User: The target is a KfrA N-terminal DNA-binding domain-containing protein from Shewanella, possibly just one domain of it. Its sequence is: MRPIDHVLAAAKGIALKGQKPNVALIKSRVGANVPMPVIVQGIREFNAMSEEEWRGIEDSQPQAISKDKSAGVSLEALSKQVNAMQEYISQLESRISQLETQANKSE

My starting binder is an antibody Fv, with a heavy chain (HC) and a light chain (LC): VH: EVQLLESGGGLVQPGGSLRLSCAASGFTISDVVMSWVRQAPGKGLEWVSAINGETGSTYYADSVKGRFTISRDNSKNTLYLQMNSLRAEDTAVYYCAKQDGQLNAFDFWGQGTLVTVSS VL: DIQMTQSPSSLSASVGDRVTITCRASQSIDLMLNWYQQKPGKAPKLLIYAADELQSGVPSRFSGSGSGTDFTLTISSLQPEDFATYYCQQSDDGVSTFGQGTKVEIK

Modelled complex:
């Protein structure tokens, strides 16, 4: 699963309990290996979904809970984080372009 | 730019009433959780009340339940706190605070308005 | 309601000292803990959210740690402008609770 899919699954679990997803709740469920930009984007995507859409999200895999919390960041975890950050940067660039267009139209 | 401006504070006798206002700009209060937080002179912060802008759900600290009512006027983008049956221990600076939905934290605060309850 | 207990209630330290403030919740709050700084006559300012995430514009000498019930704010090298009172706060979509505050004085 992509890192953002873990965020979406966590957000679904939070919403099923009647809570609104936020950084603290998502981070407590997905752990330190998911970069903050991915968490922020996942919450944003989840909030854009209808209830029918997010109820269809597949549940998260248990594998996320087997991380050794004392070892720090492995090379593989770092590489995944770098890739996720690069993907997120591309999304932000597109978002900035949209906002700049909207700001010009507001004038 | 987010701005919060409290007003309506003043001197009132025990048992009296006041209504505080918080004019918000730079965001829509119906999109966020808004809170009142108070601070008695020389004391710490005490959360008082909140309203969820999306659901309209209201929340109160036990110390003010039944006496205070949080409300809003979405057309004026303004938060209110109706304070009835005021007591000396309600004397405080009252802050209006905006909760960021992703951070789940008070990212913007007003300057506060002083309420003094005294004979 | 969740009770938040800060320690110490006050401390004195010299510029350059490492300062540690603790906050304990009466029950587990996962990562849902925030830290605020308040200078005399001013409104509080958000420093840290989600236990350890630094708010934009906050100097990197501030850091947070902990989860569940026990949390720590650390100032790695105390500066004269850090003379203030610090509050921890538990918050969800409605109810929130502050610790009683820790006053930090410069020797």
């Amino acid at each position: 699963m992509r890192p953002i899919d873990h965020v979406l699954a966590a957000a679904k679990g939070i919403a099923l309990k009647g809570q609104k997803p936020n950084v603290a709740l998502i981070k407590s469920r997905v752990g330190a290996n998911v970069p903050m930009p991915v968490i922020v984007q996942g919450i944003r995507e989840f909030n854009a979904m209808s209830e029918e859409e997010w109820r269809g999200i597949e549940d998260s895999q248990p594998q996320a809970i087997s991380k050794d919390k004392s070892a720090g960041v492995s090379l593989e975890a770092l590489s995944k984080q770098v890739n996720a950050m690069q993907e997120y940067i591309s999304q932000l660039e597109s978002r900035i372009s949209q906002l700049e267009t909207q700001a010009n139209k507001s004038e | 730019e987010v701005q919060l401006l409290e007003s309506g504070g003043g001197l009132v006798q025990p048992g009296g009433s006041l209504r505080l206002s918080c004019a918000a700009s730079g965001f829509t209060i119906s999109d966020v959780v808004m809170s009142w937080v108070r601070q008695a002179p020389g004391k710490g912060l005490e959360w008082v009340s909140a309203i969820n802008g999306e659901t309209g759900s209201t929340y109160y600290a036990d110390s003010v339940k039944g006496r205070f009512t949080i409300s809003r006027d979405n057309s004026k983008n303004t938060l209110y706190l109706q304070m009835n049956s005021l007591r000396a221990e309600d004397t405080a600076v009252y802050y209006c605070a905006k909760q960021d939905g992703q951070l789940n934290a008070f990212d913007f605060w007003g300057q506060g308005t002083l309420v003094t309850v005294s004979s | 309601d969740i009770q938040m207990t800060q320690s110490p209630s006050s401390l004195s330290a010299s510029v350059g000292d490492r300062v540690t403030i603790t906050c304990r919740a009466s029950q587990s709050i996962d990562l849902m803990l925030n830290w605020y700084q308040q200078k005399p006559g001013k409104a509080p300012k958000l420093l840290i959210y989600a236990a350890d995430e630094l708010q934009s514009g906050v100097p990197s000498r501030f850091s947070g740690s902990g989860s569940g019930t026990d949390f720590t704010l650390t100032i790695s090298s105390l500066q004269p402008e850090d003379f203030a009172t610090y509050y921890c706060q538990q918050s969800d979509d409605g109810v929130s609770t502050f610790g009683q505050g820790t006053k930090v004085e410069i020797k």

Where is the site?

Expert: It covers the target's loop residues K20, P21 and N22 and its helical residues V23, A24, L25, K27, S28, R29, M36, V40, I43 and R44. All structures and binding effects here are computed, and none has been tested at the bench.

Numbering runs sequentially along each chain, without an antibody scheme. Binder residues carry HC or LC, and the rest belong to the target. Each step is compared with the reference, the best design so far.

User: LC Y49, a framework residue, rests against V23. What does the swap LC Y49I do?

Expert: It is predicted to impair binding. No reliable pose emerges, so the new contacts are unknown. A short, branched side chain may be a poor substitute for a flat ring against V23.

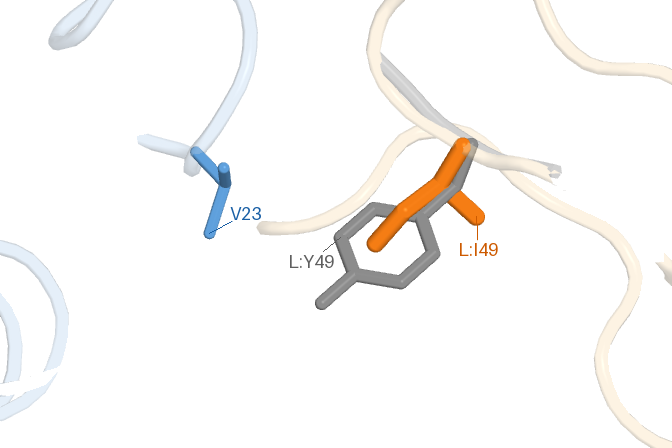
LC Y49I near V23, overlaid on the reference pose, with the old side chain gray, the new one orange and target residues blue. The close-ups each come from a single predicted structure, whose polar contacts are dashed; the text follows the consensus of the predictions, so the two can differ.

User: HC N104 in CDR-H3 touches N22, and LC D52 in CDR-L2 forms a salt bridge with K27. What about HC N104H + LC D52K?

Expert: The pair is predicted to be severely damaging, and the complex cannot be placed with confidence. Lysine facing K27 would turn attraction into repulsion, but the larger histidine could also be responsible.

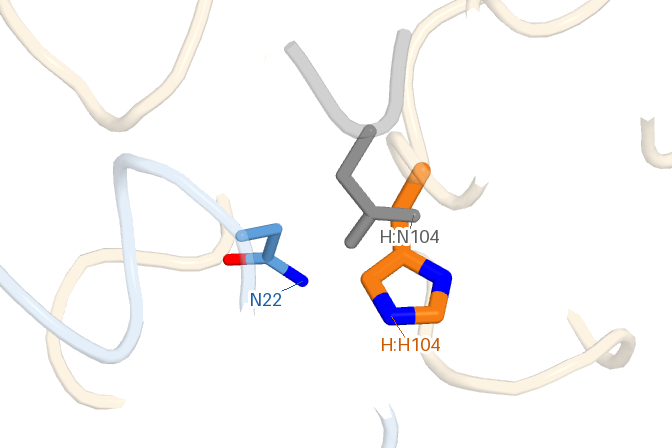
HC N104H near N22, overlaid on the reference pose.

User: LC L31 in CDR-L1 lies against A24, K27 and S28. Suppose LC L31I + LC D52N, which also changes that partner of K27.

Expert: This step is predicted to impair binding, with the pose left uncertain. Isoleucine branches closer to the backbone, and asparagine lacks the charge for a salt bridge. Either could matter.

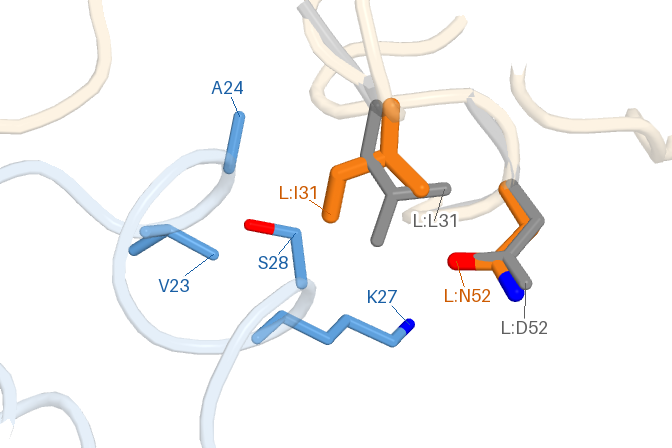
LC L31I + LC D52N near V23, A24, K27 and S28, overlaid on the reference pose.

User: LC D30, also in CDR-L1, touches S28. How does LC D30E fare?

Expert: It is predicted to improve binding and becomes the reference. The glutamate hydrogen-bonds to S28 and forms a salt bridge with R29. Its extra methylene probably brings the negative charge within reach of the arginine.

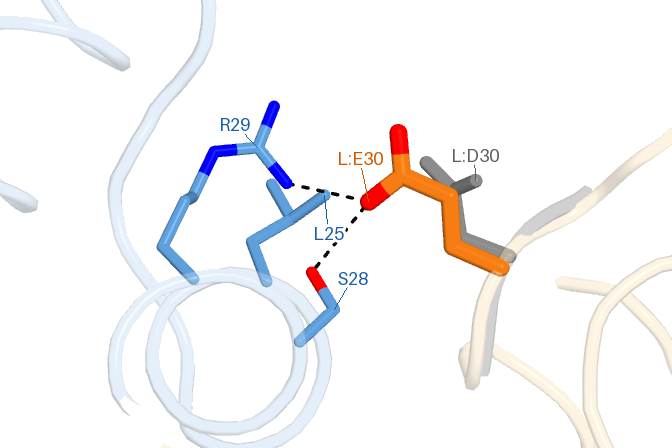
LC D30E with L25, S28 and R29.

User: What if LC L31D replaces the leucine lying across A24, K27 and S28?

Expert: That swap is predicted to be damaging, and it yields no dependable pose. Although K27 is nearby, this position seems to need nonpolar bulk against the helix, where aspartate would be costly to strip of water.

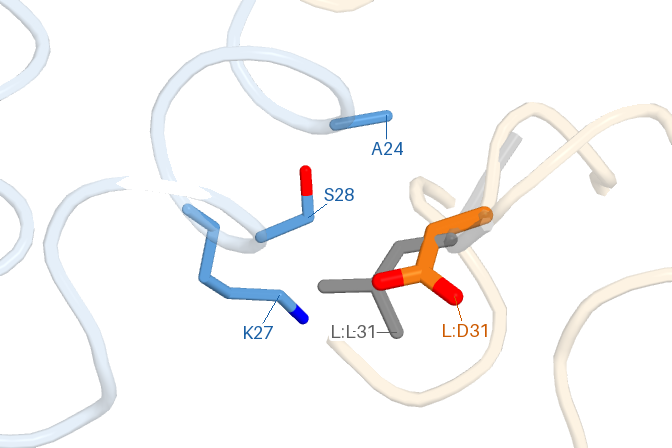
LC L31D with A24, K27 and S28.

User: Its neighbor LC M32 contacts A24 and L25. What happens with LC M32Q?

Expert: The swap is predicted to be advantageous, so the reference now carries LC D30E + LC M32Q. Glutamine keeps the L25 contact but not the one with A24, and LC E30 loses its hydrogen bond to S28. These contacts do not explain the gain.

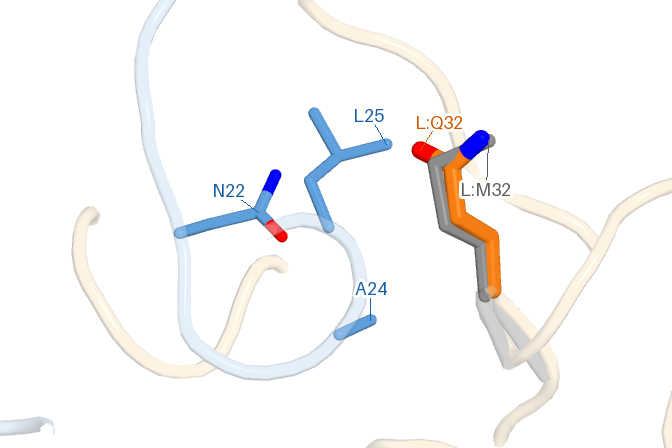
LC M32Q with N22, A24 and L25, the old binder overlaid on the new pose.

User: Back at the tyrosine against V23, what does LC Y49D do?

Expert: It is predicted to impair binding sharply, and no trustworthy pose remains. Aspartate removes the ring and puts a charge beside a hydrophobic surface, which may be why the loss is larger than with isoleucine.

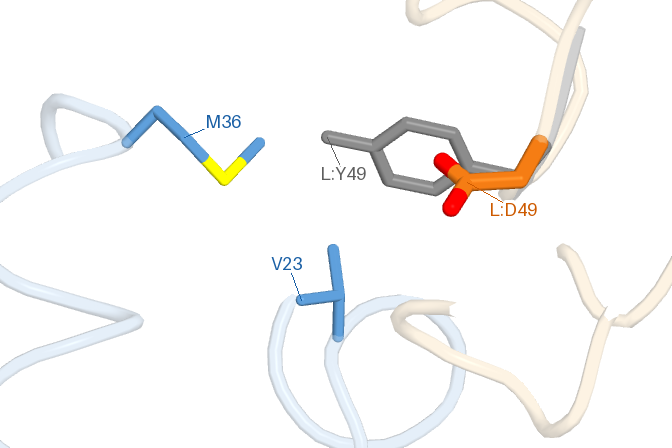
LC Y49D near V23 and M36, overlaid on the reference pose.

User: LC A50 in CDR-L2 sits against V23 and A24. And LC A50V?

Expert: Here the step is predicted to be damaging. Valine touches the same residues, HC L103 gains contact with V23, and LC E30 regains S28. However, LC Y49 loses V23, and HC Q102 loses both its packing and its hydrogen bond with V40. The added bulk seems to shift the target away from those partners.

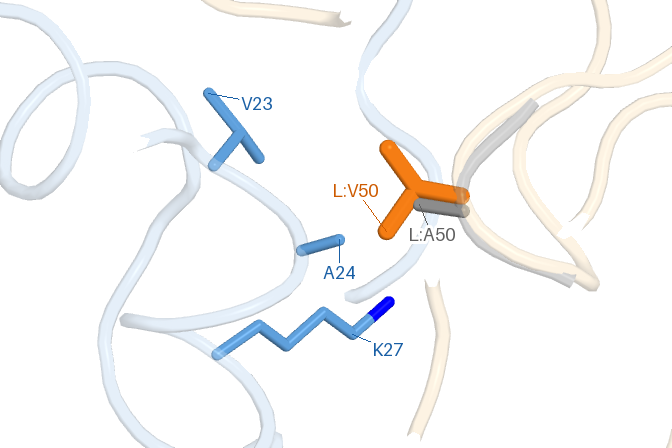
LC A50V with V23, A24 and K27, the old binder overlaid on the new pose.

User: HC G101 in CDR-H3 only grazes P21 and N22. What comes of HC G101H?

Expert: It is predicted to be tolerated, with about the same result, so the reference stays. Histidine leans on K20, and LC E53 picks up packing against K27. There appears to be room for a side chain, but little reward.

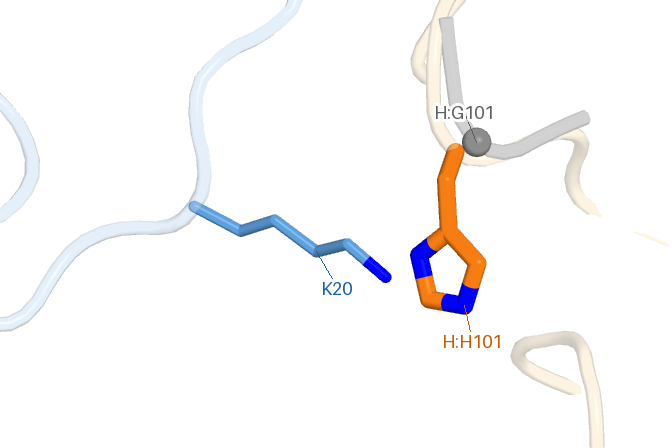
HC G101H with K20.

User: LC E30 has its salt bridge with R29. How about LC E30Y?

Expert: This swap is predicted to impair binding heavily, leaving the pose unresolved. Tyrosine cannot supply the negative charge, and its ring may be hard to accommodate here.

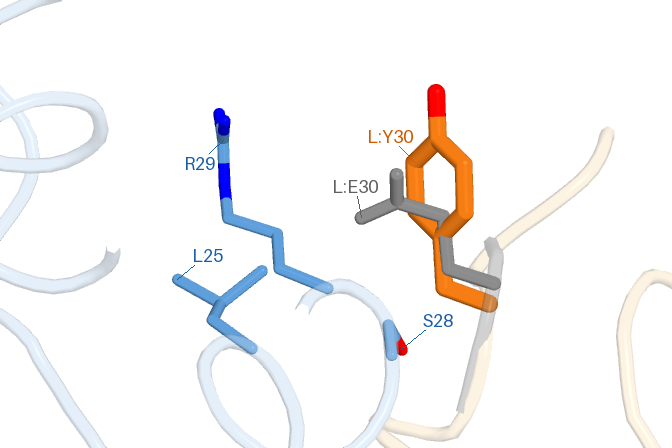
LC E30Y with L25, S28 and R29.

User: HC Q102 in CDR-H3 makes a backbone-to-backbone hydrogen bond with V23, another hydrogen bond to the backbone of V40, and packs against V40 and I43. LC Y49 touches V23. What about HC Q102I + LC Y49F?

Expert: Together they are predicted to improve binding greatly, and both enter the reference. HC I102 keeps the V23 backbone bond, gives up the bond to V40, and nestles against V40, I43 and R44. LC F49 contacts M36 as well as V23, and LC Q32 now reaches A24.

Both swaps remove polar groups beside largely hydrophobic surfaces, a plausible reason for the gain, and phenylalanine preserves the ring that isoleucine and aspartate lacked. Neither swap appears alone, so the credit cannot be divided.

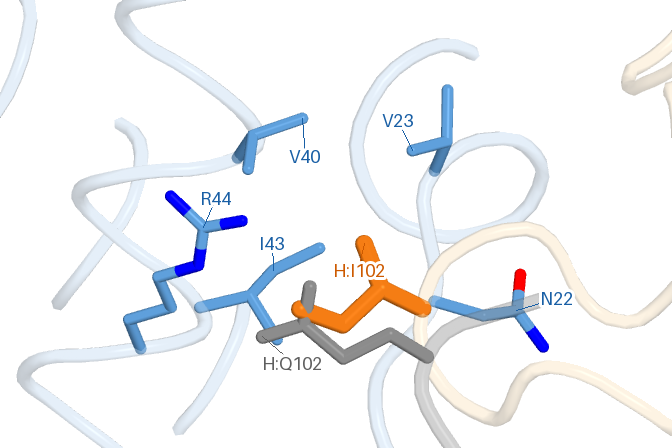
HC Q102I with N22, V23, V40, I43 and R44.

User: LC E53 in CDR-L2 packs against K27 and M36 and forms a salt bridge with K27. What does LC E53D change?

Expert: It is predicted to leave binding about the same and is not kept. Aspartate retains the salt bridge but loses the packing, while the backbone of LC A50 gains a hydrogen bond to K27. Charge probably matters more than length here.

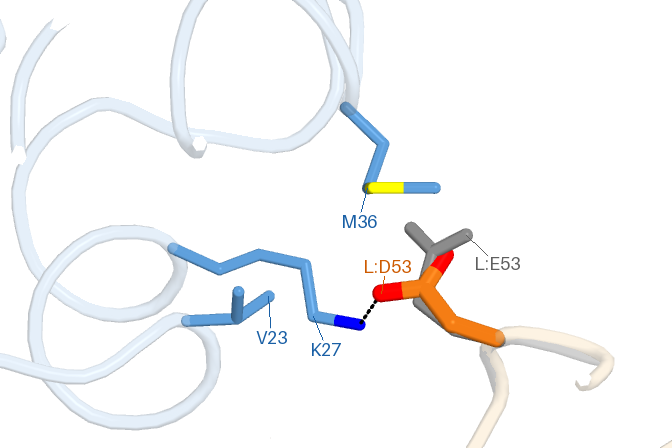
LC E53D with V23, K27 and M36.

User: And HC G101E, at the glycine that skims P21 and N22?

Expert: The swap is predicted to be tolerated without a clear benefit, so glycine stays. Glutamate packs against K20, forms a salt bridge with it and hydrogen-bonds to N47, while LC E30 recovers its bond to S28. The cost of desolvating the charge may offset these gains, and K20 already has a partner in HC E54.

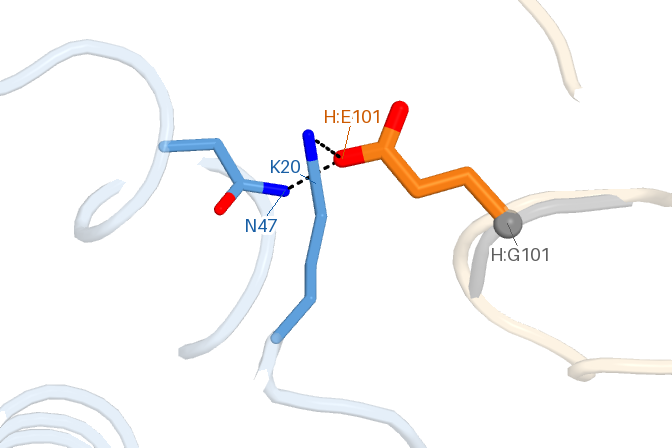
HC G101E with K20 and N47.

User: HC L103 has no steady target contact, and LC E53 meets K27 and M36. How does HC L103I + LC E53D fare?

Expert: The pair is predicted to make little difference, and the reference is unchanged. HC I103 just brushes V23, while LC D53 bridges to K27 and touches M36. Hydrogen bonds appear from LC E30 to S28 and from the LC A50 backbone to K27. Since LC E53D alone is also neutral, the isoleucine seems to add little.

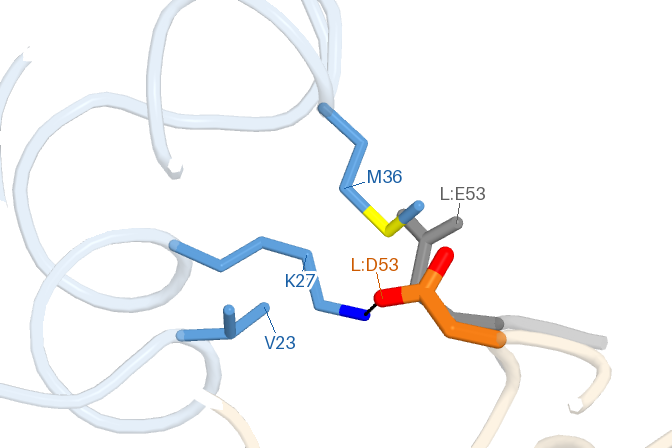
LC E53D with V23, K27 and M36.

User: What about LC A50P, replacing the alanine against V23 and A24?

Expert: It is predicted to be highly damaging. Proline still touches both, but LC F49 loses V23. As with valine, a bulkier residue seems to dislodge the neighboring ring, and proline may also strain the loop's backbone.

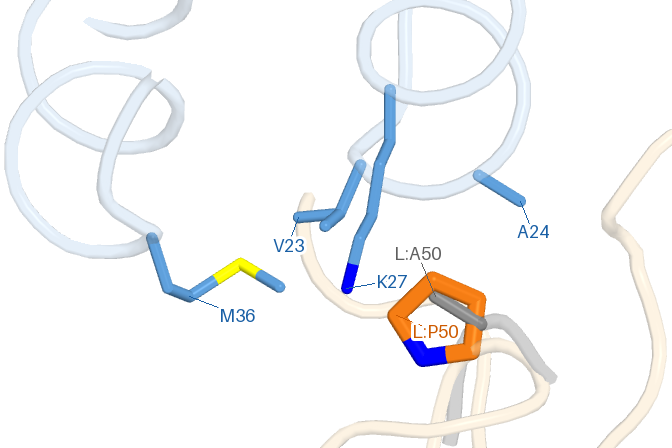
LC A50P with V23, A24, K27 and M36, the old binder overlaid on the new pose.

User: And LC E30F, in place of the glutamate paired with R29?

Expert: That is predicted to impair binding, though less than tyrosine does. Phenylalanine makes only a glancing contact with S28, the salt bridge is gone, and LC L31 loses its own contact with S28. Both aromatic results suggest that this position benefits from a charge that can reach R29.

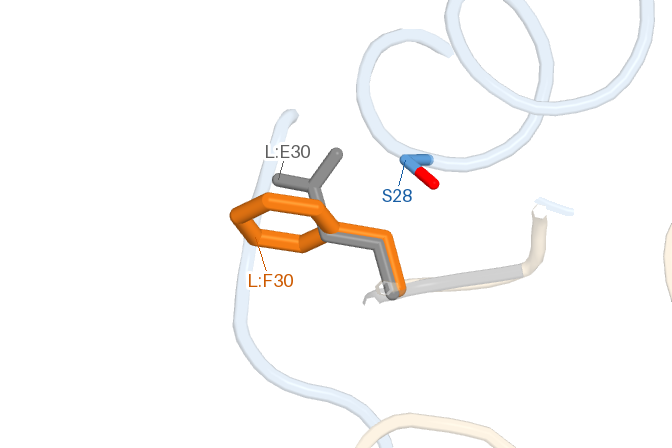
LC E30F with S28, the old binder overlaid on the new pose.

User: Which design is best overall?

Expert: The one carrying HC Q102I + LC D30E + LC M32Q + LC Y49F. It is predicted to bind far better than the start, with a confidently modelled interface. Its sequence is: VH: EVQLLESGGGLVQPGGSLRLSCAASGFTISDVVMSWVRQAPGKGLEWVSAINGETGSTYYADSVKGRFTISRDNSKNTLYLQMNSLRAEDTAVYYCAKQDGILNAFDFWGQGTLVTVSS VL: DIQMTQSPSSLSASVGDRVTITCRASQSIELQLNWYQQKPGKAPKLLIFAADELQSGVPSRFSGSGSGTDFTLTISSLQPEDFATYYCQQSDDGVSTFGQGTKVEIK

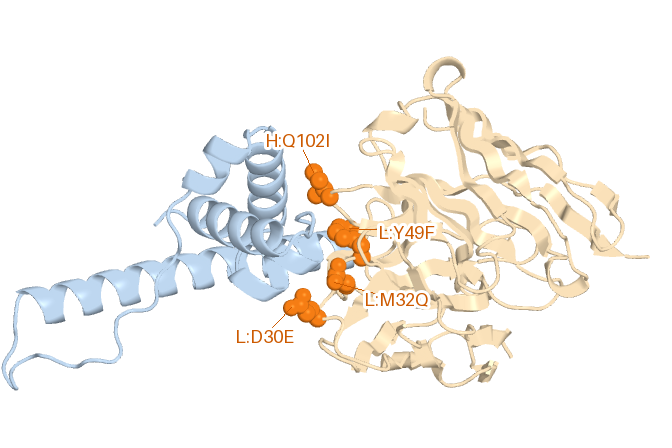
The whole final complex, with the target pale blue, the binder pale orange and side chains that differ from the start as orange spheres.

User: What does this target want from a binder?

Expert: The predictions favor nonpolar packing flanked by acidic side chains. HC I102 lies against V40, I43 and R44 while its backbone bonds to V23, and LC F49 covers V23 and M36, though their benefit is seen only as a pair. LC 50 does best as a small alanine, and LC 31 as leucine. Glutamine is favored over methionine at LC 32, for unclear reasons, and HC N104 remains against N22.

The target's basic residues each meet an acid: R29 pairs with LC E30, where the longer side chain is favored, K27 with LC D52 and either acid at LC 53, and K20 with HC E54, which no step tests.

The predictions argue against losing the ring at LC 49, adding bulk at LC 50, or placing aspartate at LC 31 or an aromatic at LC 30. Removing the negative charge at LC 52 looks risky, although it is only tried alongside other swaps. Extra contacts from HC 101 bring no clear predicted gain.